# Side-chain changes in a nanobody against a Gemmiger WXG100 protein

The starting design is a 124-residue nanobody set against a mostly helical surface of a WXG100 family type VII secretion target from Gemmiger. All structures and binding outcomes here are computed, and none has been measured.

Target sequence: MAITNLKVNTNRMDSDVQKLNGGLNQTRAHLQNIHDAMDRLHAMWEGAARDAEKQRFDTAYQNMTALCDLVQKMIDQMDQDRKEYDSCENQVMDAVNALNV

Starting nanobody: EVQLVESGGGLVQPGGSLRLSCAASGRISSINEMGWYRQAPGKGRELVAGIVVILDYIGYADSVKGRFTISRDNAKNTLYLQMNSLRPEDTAVYYCAFIQWDDDSPDGSVIVYWGQGTLVTVSS

Here is the predicted structure of the unmutated complex.
């Protein structure tokens, strides 16, 4: 009973990790495309105002990329926790089966 | 798929005005960038006005800033370029472009849809 509930919980964690990875990958692709689009627009003009706007935008882009990297670390930790729970569940199941012989 | 049809080009005197239209059909809801490009004889195609849709951000080339205005009518799926105070150096074939981002591509690949172009000639 407890082993069954743990397995169901880790299957949900695996599904959540997959959804988060998919969403993070889409976010990274959108950030790259936004950055490329803004580079195209900034190439159309020159001057101190353009340089200041570009610097602010590039800083914001770098901050968003760093946030994506942080979220990636959190997803990786969730996936590692899931793998540790699966390993523990298998060891408990093996022990239970050995007792019933 | 997106299909683009431009109109509004022609011959105009210096100082005159033209309004270019780009009518779009197809999957308009998935478009991420819109813009007007031009290509003068013997030169490359250059972006003169663009929109990044998700940011609602509009940019202009220095050569047209203050004279050209890009706009769109979502109800008609139409992109416009109002060109005022036209100069001989504005003579070019003008193209509209719609850009669709490929969310499944990790390298940021895009699909670019072009119109066939409309000629603008500014001559006295």
């Amino acid at each position: 009973m407890a082993i069954t509930n743990l397995k169901v919980n880790t299957n949900r964690m695996d599904s959540d990790v997959q959804k988060l990875n998919g969403g993070l990958n889409q976010t990274r692709a959108h950030l790259q495309n936004i950055h490329d689009a803004m580079d195209r627009l900034h190439a159309m003009w020159e001057g101190a105002a353009r340089d200041a706007e570009k610097q602010r935008f590039d800083t914001a882009y770098q901050n968003m990329t760093a946030l994506c990297d942080l979220v990636q670390k959190m997803i990786d930790q969730m996936d590692q926790d899931r793998k540790e729970y699966d390993s523990c569940e298998n060891q408990v199941m093996d022990a239970v089966n050995a007792l019933n012989v | 798929e997106v299909q683009l049809v431009e109109s509004g080009g022609g011959l105009v005197q210096p100082g005159g005005s033209l309004r270019l239209s780009c009518a779009a059909s197809g999957r308009i809801s998935s478009i991420n960038e819109m813009g007007w490009y031009r290509q003068a004889p013997g030169k490359g195609r250059e972006l003169v006005a663009g929109i990044v849709v998700i940011l609602d951000y509009i940019g202009y080339a220095d050569s047209v800033k203050g004279r050209f205005t890009i706009s769109r009518d979502n109800a008609k799926n139409t992109l416009y370029l109002q060109m005022n105070s036209l100069r001989p150096e504005d003579t070019a074939v003008y193209y509209c472009a719609f850009i669709q981002w490929d969310d499944d591509s990790p390298d940021g690949s895009v699909i670019v849809y072009w119109g066939q172009g409309t000629l603008v000639t500014v001559s006295s």

Residues are numbered sequentially along each chain, not by an antibody scheme. The binder's CDR3 covers target His30, Asn33 and Ile34, while CDR2 lies along Ile34, Ala37, Met38 and Leu41 and reaches Glu53. In CDR1, Glu33 forms a salt bridge with target Arg40. Framework residues Leu47, Ala61 and Asp62 meet the target from Met44 to Glu46.

## 1. W101H

Binder Trp101, in CDR3, rests against target His30, Asn33 and Ile34. Replacing it with histidine is predicted to diminish binding sharply. The variant finds no reliable placement, perhaps because the smaller, more polar ring covers less of this patch.

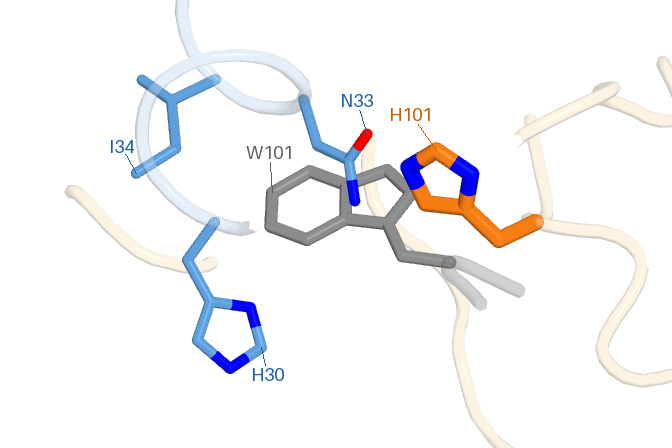
W101H beside target His30, Asn33 and Ile34, with the old side chain gray, the new one orange and target residues blue. Here and below, any dashes link polar atoms that lie close in one sampled model; the text counts only contacts that most of the models share.

## 2. I54L and Y57R

In CDR2, Ile54 touches target Ile34, while Tyr57 contacts Met38, Leu41 and Glu53, hydrogen-bonding to the last. The double variant is predicted to bind worse. Its position is uncertain, and the altered branching at 54 cannot be separated from the bulky charged group at 57.

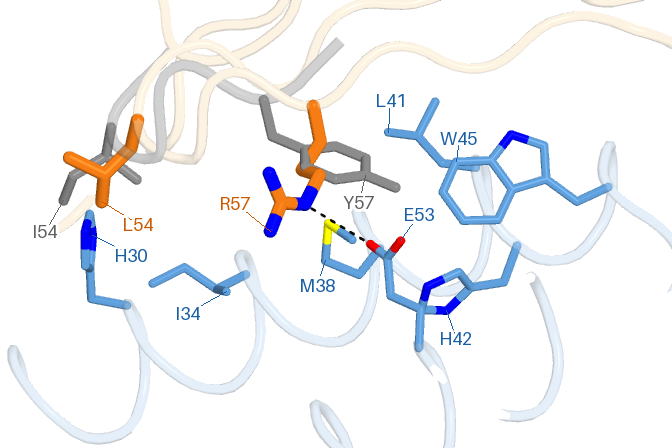
I54L and Y57R near target Ile34, Met38, Leu41 and Glu53.

## 3. Y57M

Methionine replaces the binder's Tyr57, which spans target Met38, Leu41 and Glu53. This variant comes out far behind in the prediction, with no dependable binding mode. Methionine is nonpolar and may be a poor neighbor for the carboxylate of Glu53.

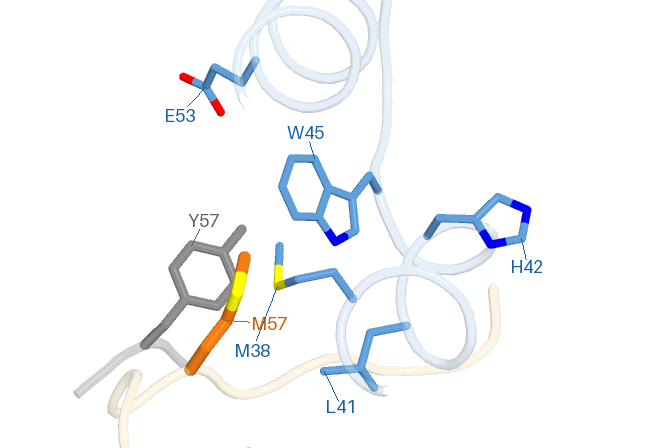
Y57M near target Met38, Leu41 and Glu53.

## 4. Y57K

The same tyrosine, with its hydrogen bond to target Glu53, now becomes lysine. The change is predicted to boost binding and is carried forward. Lys57 keeps only the Met38 contact; binder Val52 also reaches Met38, and Ala61 leaves Met44. These contacts do not readily explain the gain. A positive charge near Glu53 may help, although the arginine variant, which also carried I54L, came out behind.

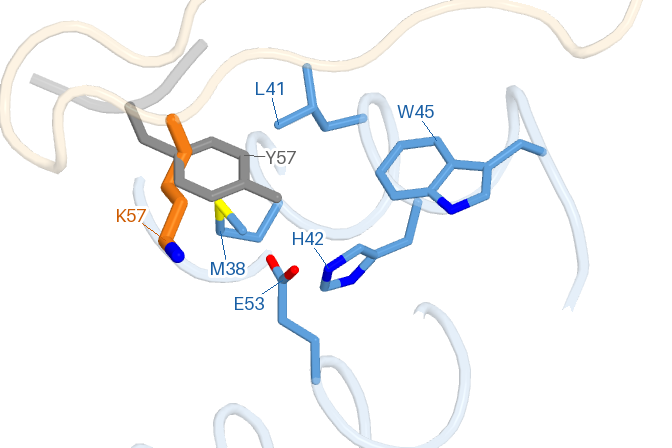
Y57K near target Met38, Leu41 and Glu53.

## 5. W101H with Lys57 present

Binder Trp101, still against target His30, Asn33 and Ile34, is again exchanged for histidine. The prediction puts this variant well behind the best design so far and cannot place it reliably. Lys57 apparently does not make up for the smaller ring.

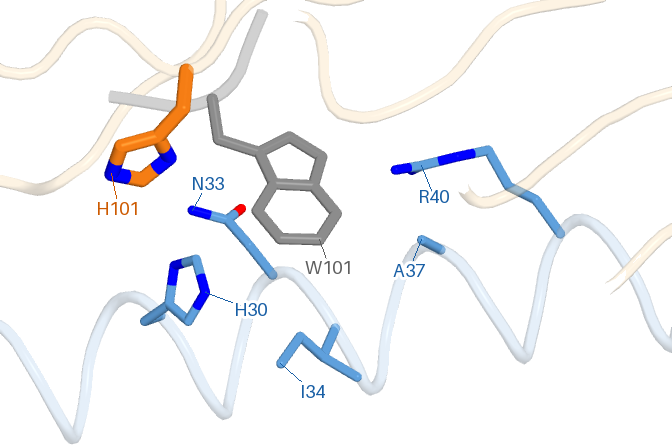
W101H near target His30, Asn33 and Ile34, with the variant overlaid on the earlier design's pose.

## 6. W101H and V110T

The replacement of Trp101, over target His30, Asn33 and Ile34, is now paired with a change at binder Val110, which only grazes Asn33. Together they are predicted to be advantageous, and both are kept.

His101 gives up Ile34 but stays against His30 and Asn33, hydrogen-bonding to the latter. Binder Thr110 and Asn32 also close in on Asn33, with Asn32 bonding to its backbone. Elsewhere, binder Leu47 reaches Arg40, and Asp62 loses a hydrogen bond to the Glu46 backbone. Thr110 is the only difference from variant 5, so it appears to let histidine work here, perhaps by improving the fit around the polar Asn33.

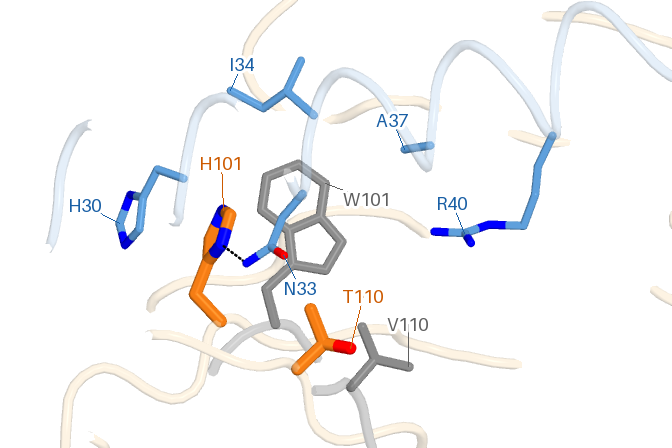
W101H and V110T around target His30, Asn33 and Ile34.

## 7. N32F, G50S, I54V and T110P

Binder Asn32 and Thr110 both contact target Asn33, Gly50 sits at the fringe of Leu41 and Met44, and Ile54 touches Ile34. With all four replaced, the nanobody is predicted to bind better and becomes the best design so far.

Phe32 gives up the backbone hydrogen bond but lies across Asn33 and Ala37. Ser50 remains peripheral, Val54 keeps Ile34, Pro110 keeps Asn33, and binder Asp103 now leans on Gln26. The phenyl ring may add nonpolar coverage and proline may stiffen CDR3, but no single change can take the credit.

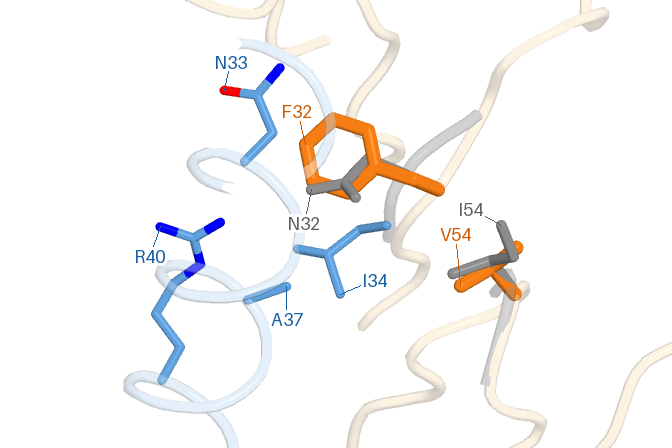
N32F and I54V near target Asn33, Ile34 and Ala37.

## 8. F32L, L55V, I58F and G59W

Binder Phe32 covers target Asn33 and Ala37, and Leu55 sits against Met38 and Phe57. Ile58 and Gly59 skim Leu41, the glycine also approaching Met44 and Trp45. This set is predicted to be very damaging, and no convincing complex emerges. Shrinking the contact residues, crowding the margin with aromatic rings, or both could be responsible.

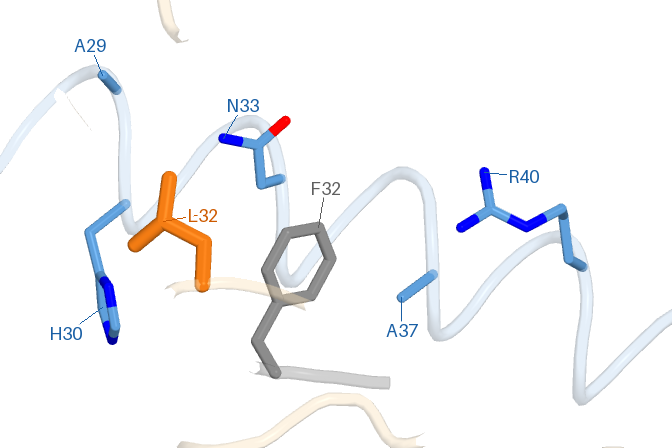
F32L near target Asn33 and Ala37.

## 9. I58A

Binder Ile58 makes only glancing contact with target Leu41. Trimming it to alanine is predicted to be tolerated, without a gain, so isoleucine stays. Ala58 is equally marginal, suggesting that this side chain contributes little to the interface.

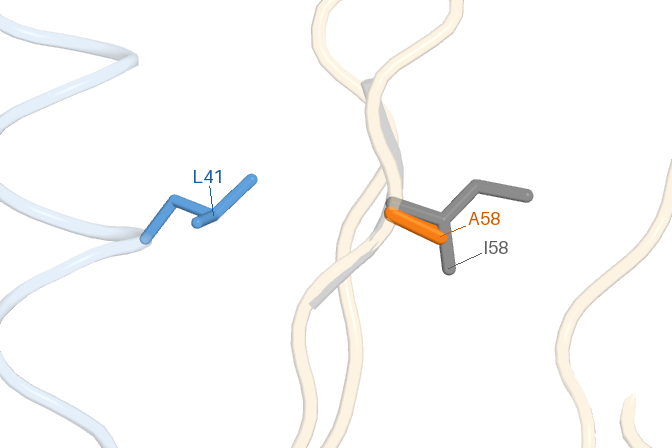
I58A beside target Leu41.

## 10. K57Y

Binder Lys57 lies against target Met38 and by now forms a salt bridge with Glu53. Restoring tyrosine is predicted to diminish binding. Tyr57 touches Met38 and Leu41 and hydrogen-bonds to Glu53, but binder Phe32 loses Ala37 and Leu47 loses Arg40. The charge pair may be worth more than the ring's extra coverage, or the ring may shift the nanobody's seating.

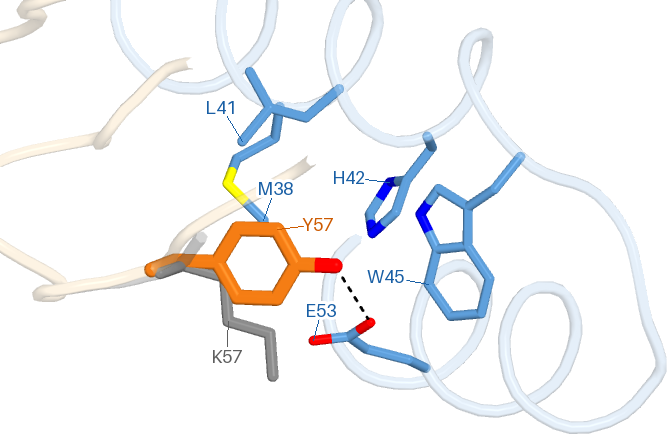
K57Y near target Met38, Leu41 and Glu53.

## 11. D103E and G108A

In CDR3, Asp103 hydrogen-bonds to target Gln26 and His30, and the Gly108 backbone bonds to Asn33. Changing both leaves predicted binding about level, and neither change is adopted. Glu103 preserves the bonds to Gln26 and His30, while Ala108 makes no lasting contact. Either acid seems able to serve these polar partners, and the bond from position 108 may be dispensable.

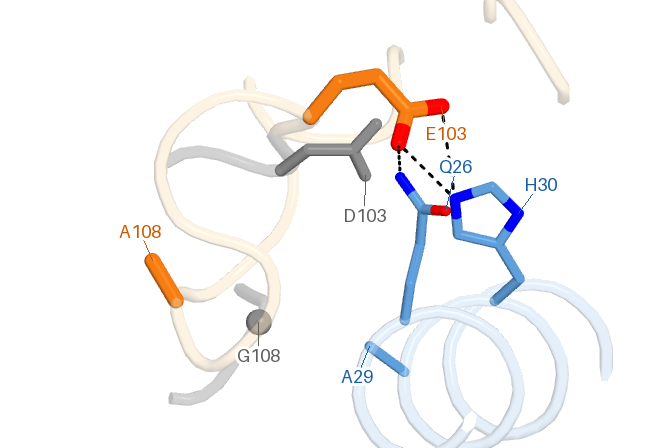
D103E and G108A near target Gln26, Ala29 and His30.

## 12. L55D

Aspartate replaces binder Leu55, which nestles against target Met38 and Phe57. The variant is predicted to bind much worse and has no well-defined position. Burying a carboxylate against nonpolar side chains would strip away its water without offering a partner, which probably explains the loss.

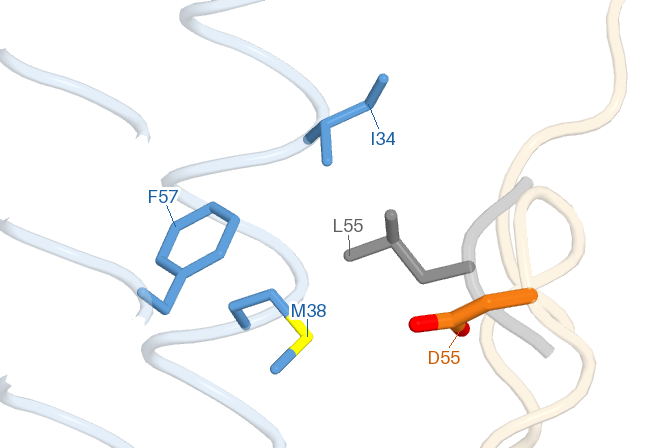
L55D near target Ile34, Met38 and Phe57, with the variant overlaid on the earlier design's pose.

## 13. G59I and D103Y

Binder Gly59 borders target Leu41, Met44 and Trp45, while Asp103 bonds to Gln26 and His30. The pair of changes falls far behind in the prediction, leaving the complex unresolved. Isoleucine may not fit where glycine sits, and tyrosine removes the acid's hydrogen-bonding geometry; either could matter.

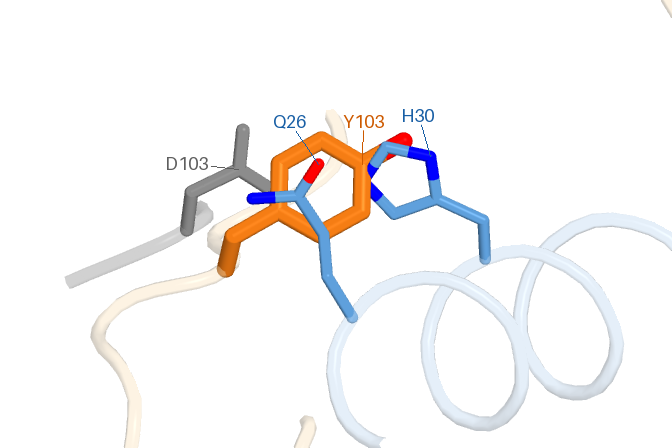
D103Y near target Gln26 and His30, with the variant overlaid on the earlier design's pose.

## 14. V54A and G59L

Binder Val54, in contact with target Ile34, is shortened, and Gly59, beside Leu41, Met44 and Trp45, is enlarged. Predicted binding drops steeply, with no trustworthy placement. Alanine may fall short of Ile34. This is also the third poor result with a bulky residue at 59, which suggests limited room there, although that position is never changed alone.

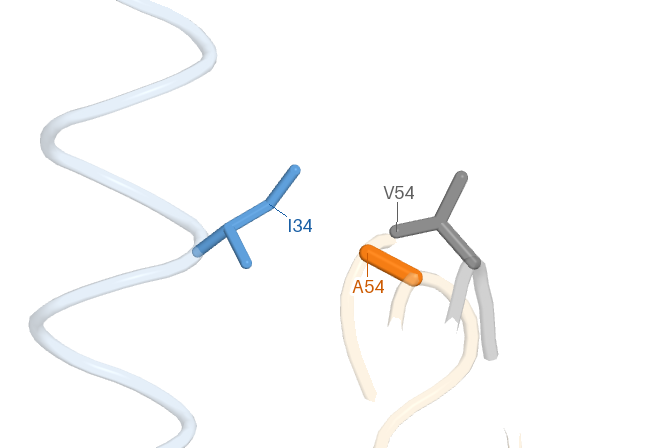
V54A beside target Ile34, with the variant overlaid on the earlier design's pose.

## 15. D103R and G108V

These changes replace binder Asp103, bonded to target Gln26 and His30, and Gly108, whose backbone bonds to Asn33. The variant comes out behind in the prediction. Val108 keeps the backbone bond and adds contact with Gln26, Ala29 and His30, but Arg103 has no stable partner. Losing the acid's hydrogen bonds plausibly outweighs the added packing.

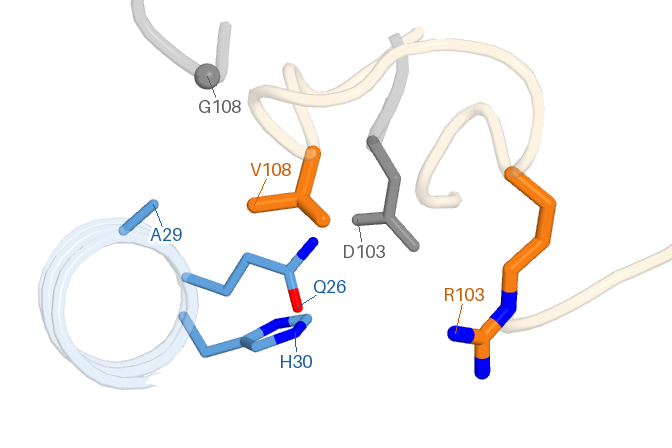
D103R and G108V near target Gln26, Ala29 and His30, with the old binder overlaid on the new pose.

## 16. H101W

Binder His101 lies against target His30 and hydrogen-bonds to Asn33. Returning to tryptophan makes no appreciable difference to predicted binding, so histidine is retained. Trp101 regains Ile34 but gives up the hydrogen bond, and binder Phe32 slips off Ala37. In this setting the gains and losses appear to cancel.

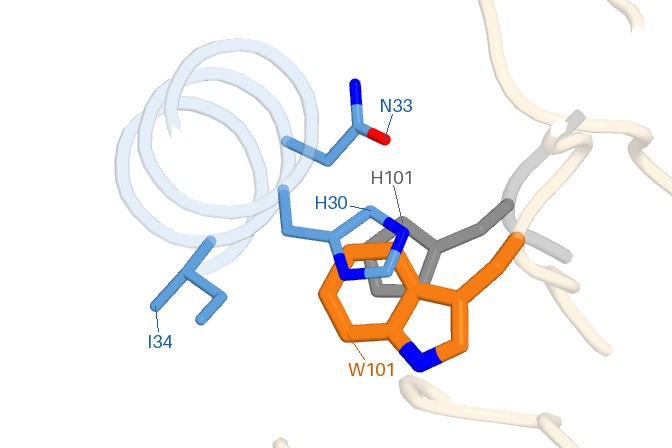
H101W beside target His30, Asn33 and Ile34.

## The resulting design

Variant 7 is the best overall, differing from the start by N32F, G50S, I54V, Y57K, W101H and V110P. It is predicted to bind far better than the starting nanobody, and its modelled interface is moderately confident.

Final nanobody: EVQLVESGGGLVQPGGSLRLSCAASGRISSIFEMGWYRQAPGKGRELVASIVVVLDKIGYADSVKGRFTISRDNAKNTLYLQMNSLRPEDTAVYYCAFIQHDDDSPDGSPIVYWGQGTLVTVSS

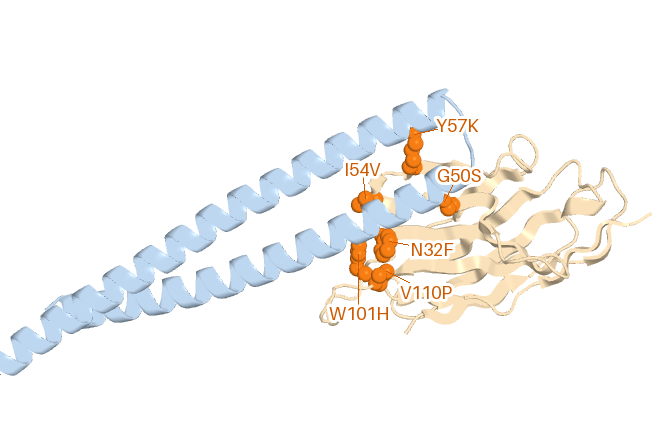
The whole final complex, with the target pale blue, the binder pale orange and side chains that differ from the start as orange spheres.

## What the predictions favor

At the center of the site, the predictions favor nonpolar binder residues: Val52, Val54 and Leu55 over target Ile34, Ala37, Met38 and Phe57, with Phe32 across Asn33 and Ala37. Charged partners flank this patch. Lysine at binder position 57, facing target Glu53, is preferred to tyrosine or methionine. Binder Glu33 pairs with Arg40 and framework Leu47 covers Met44, though neither is varied.

In CDR3, the predictions favor an acid at 103 for target Gln26 and His30, and a ring at 101 against His30 and Asn33. Tryptophan or histidine serves at 101, but histidine fares well only with threonine or proline at 110.

The clearest things to avoid are an acid at binder position 55, methionine at 57, and His101 combined with Val110. Bulky residues at 59 and loss of the acid at 103 also look unfavorable, though that evidence comes only from combined changes.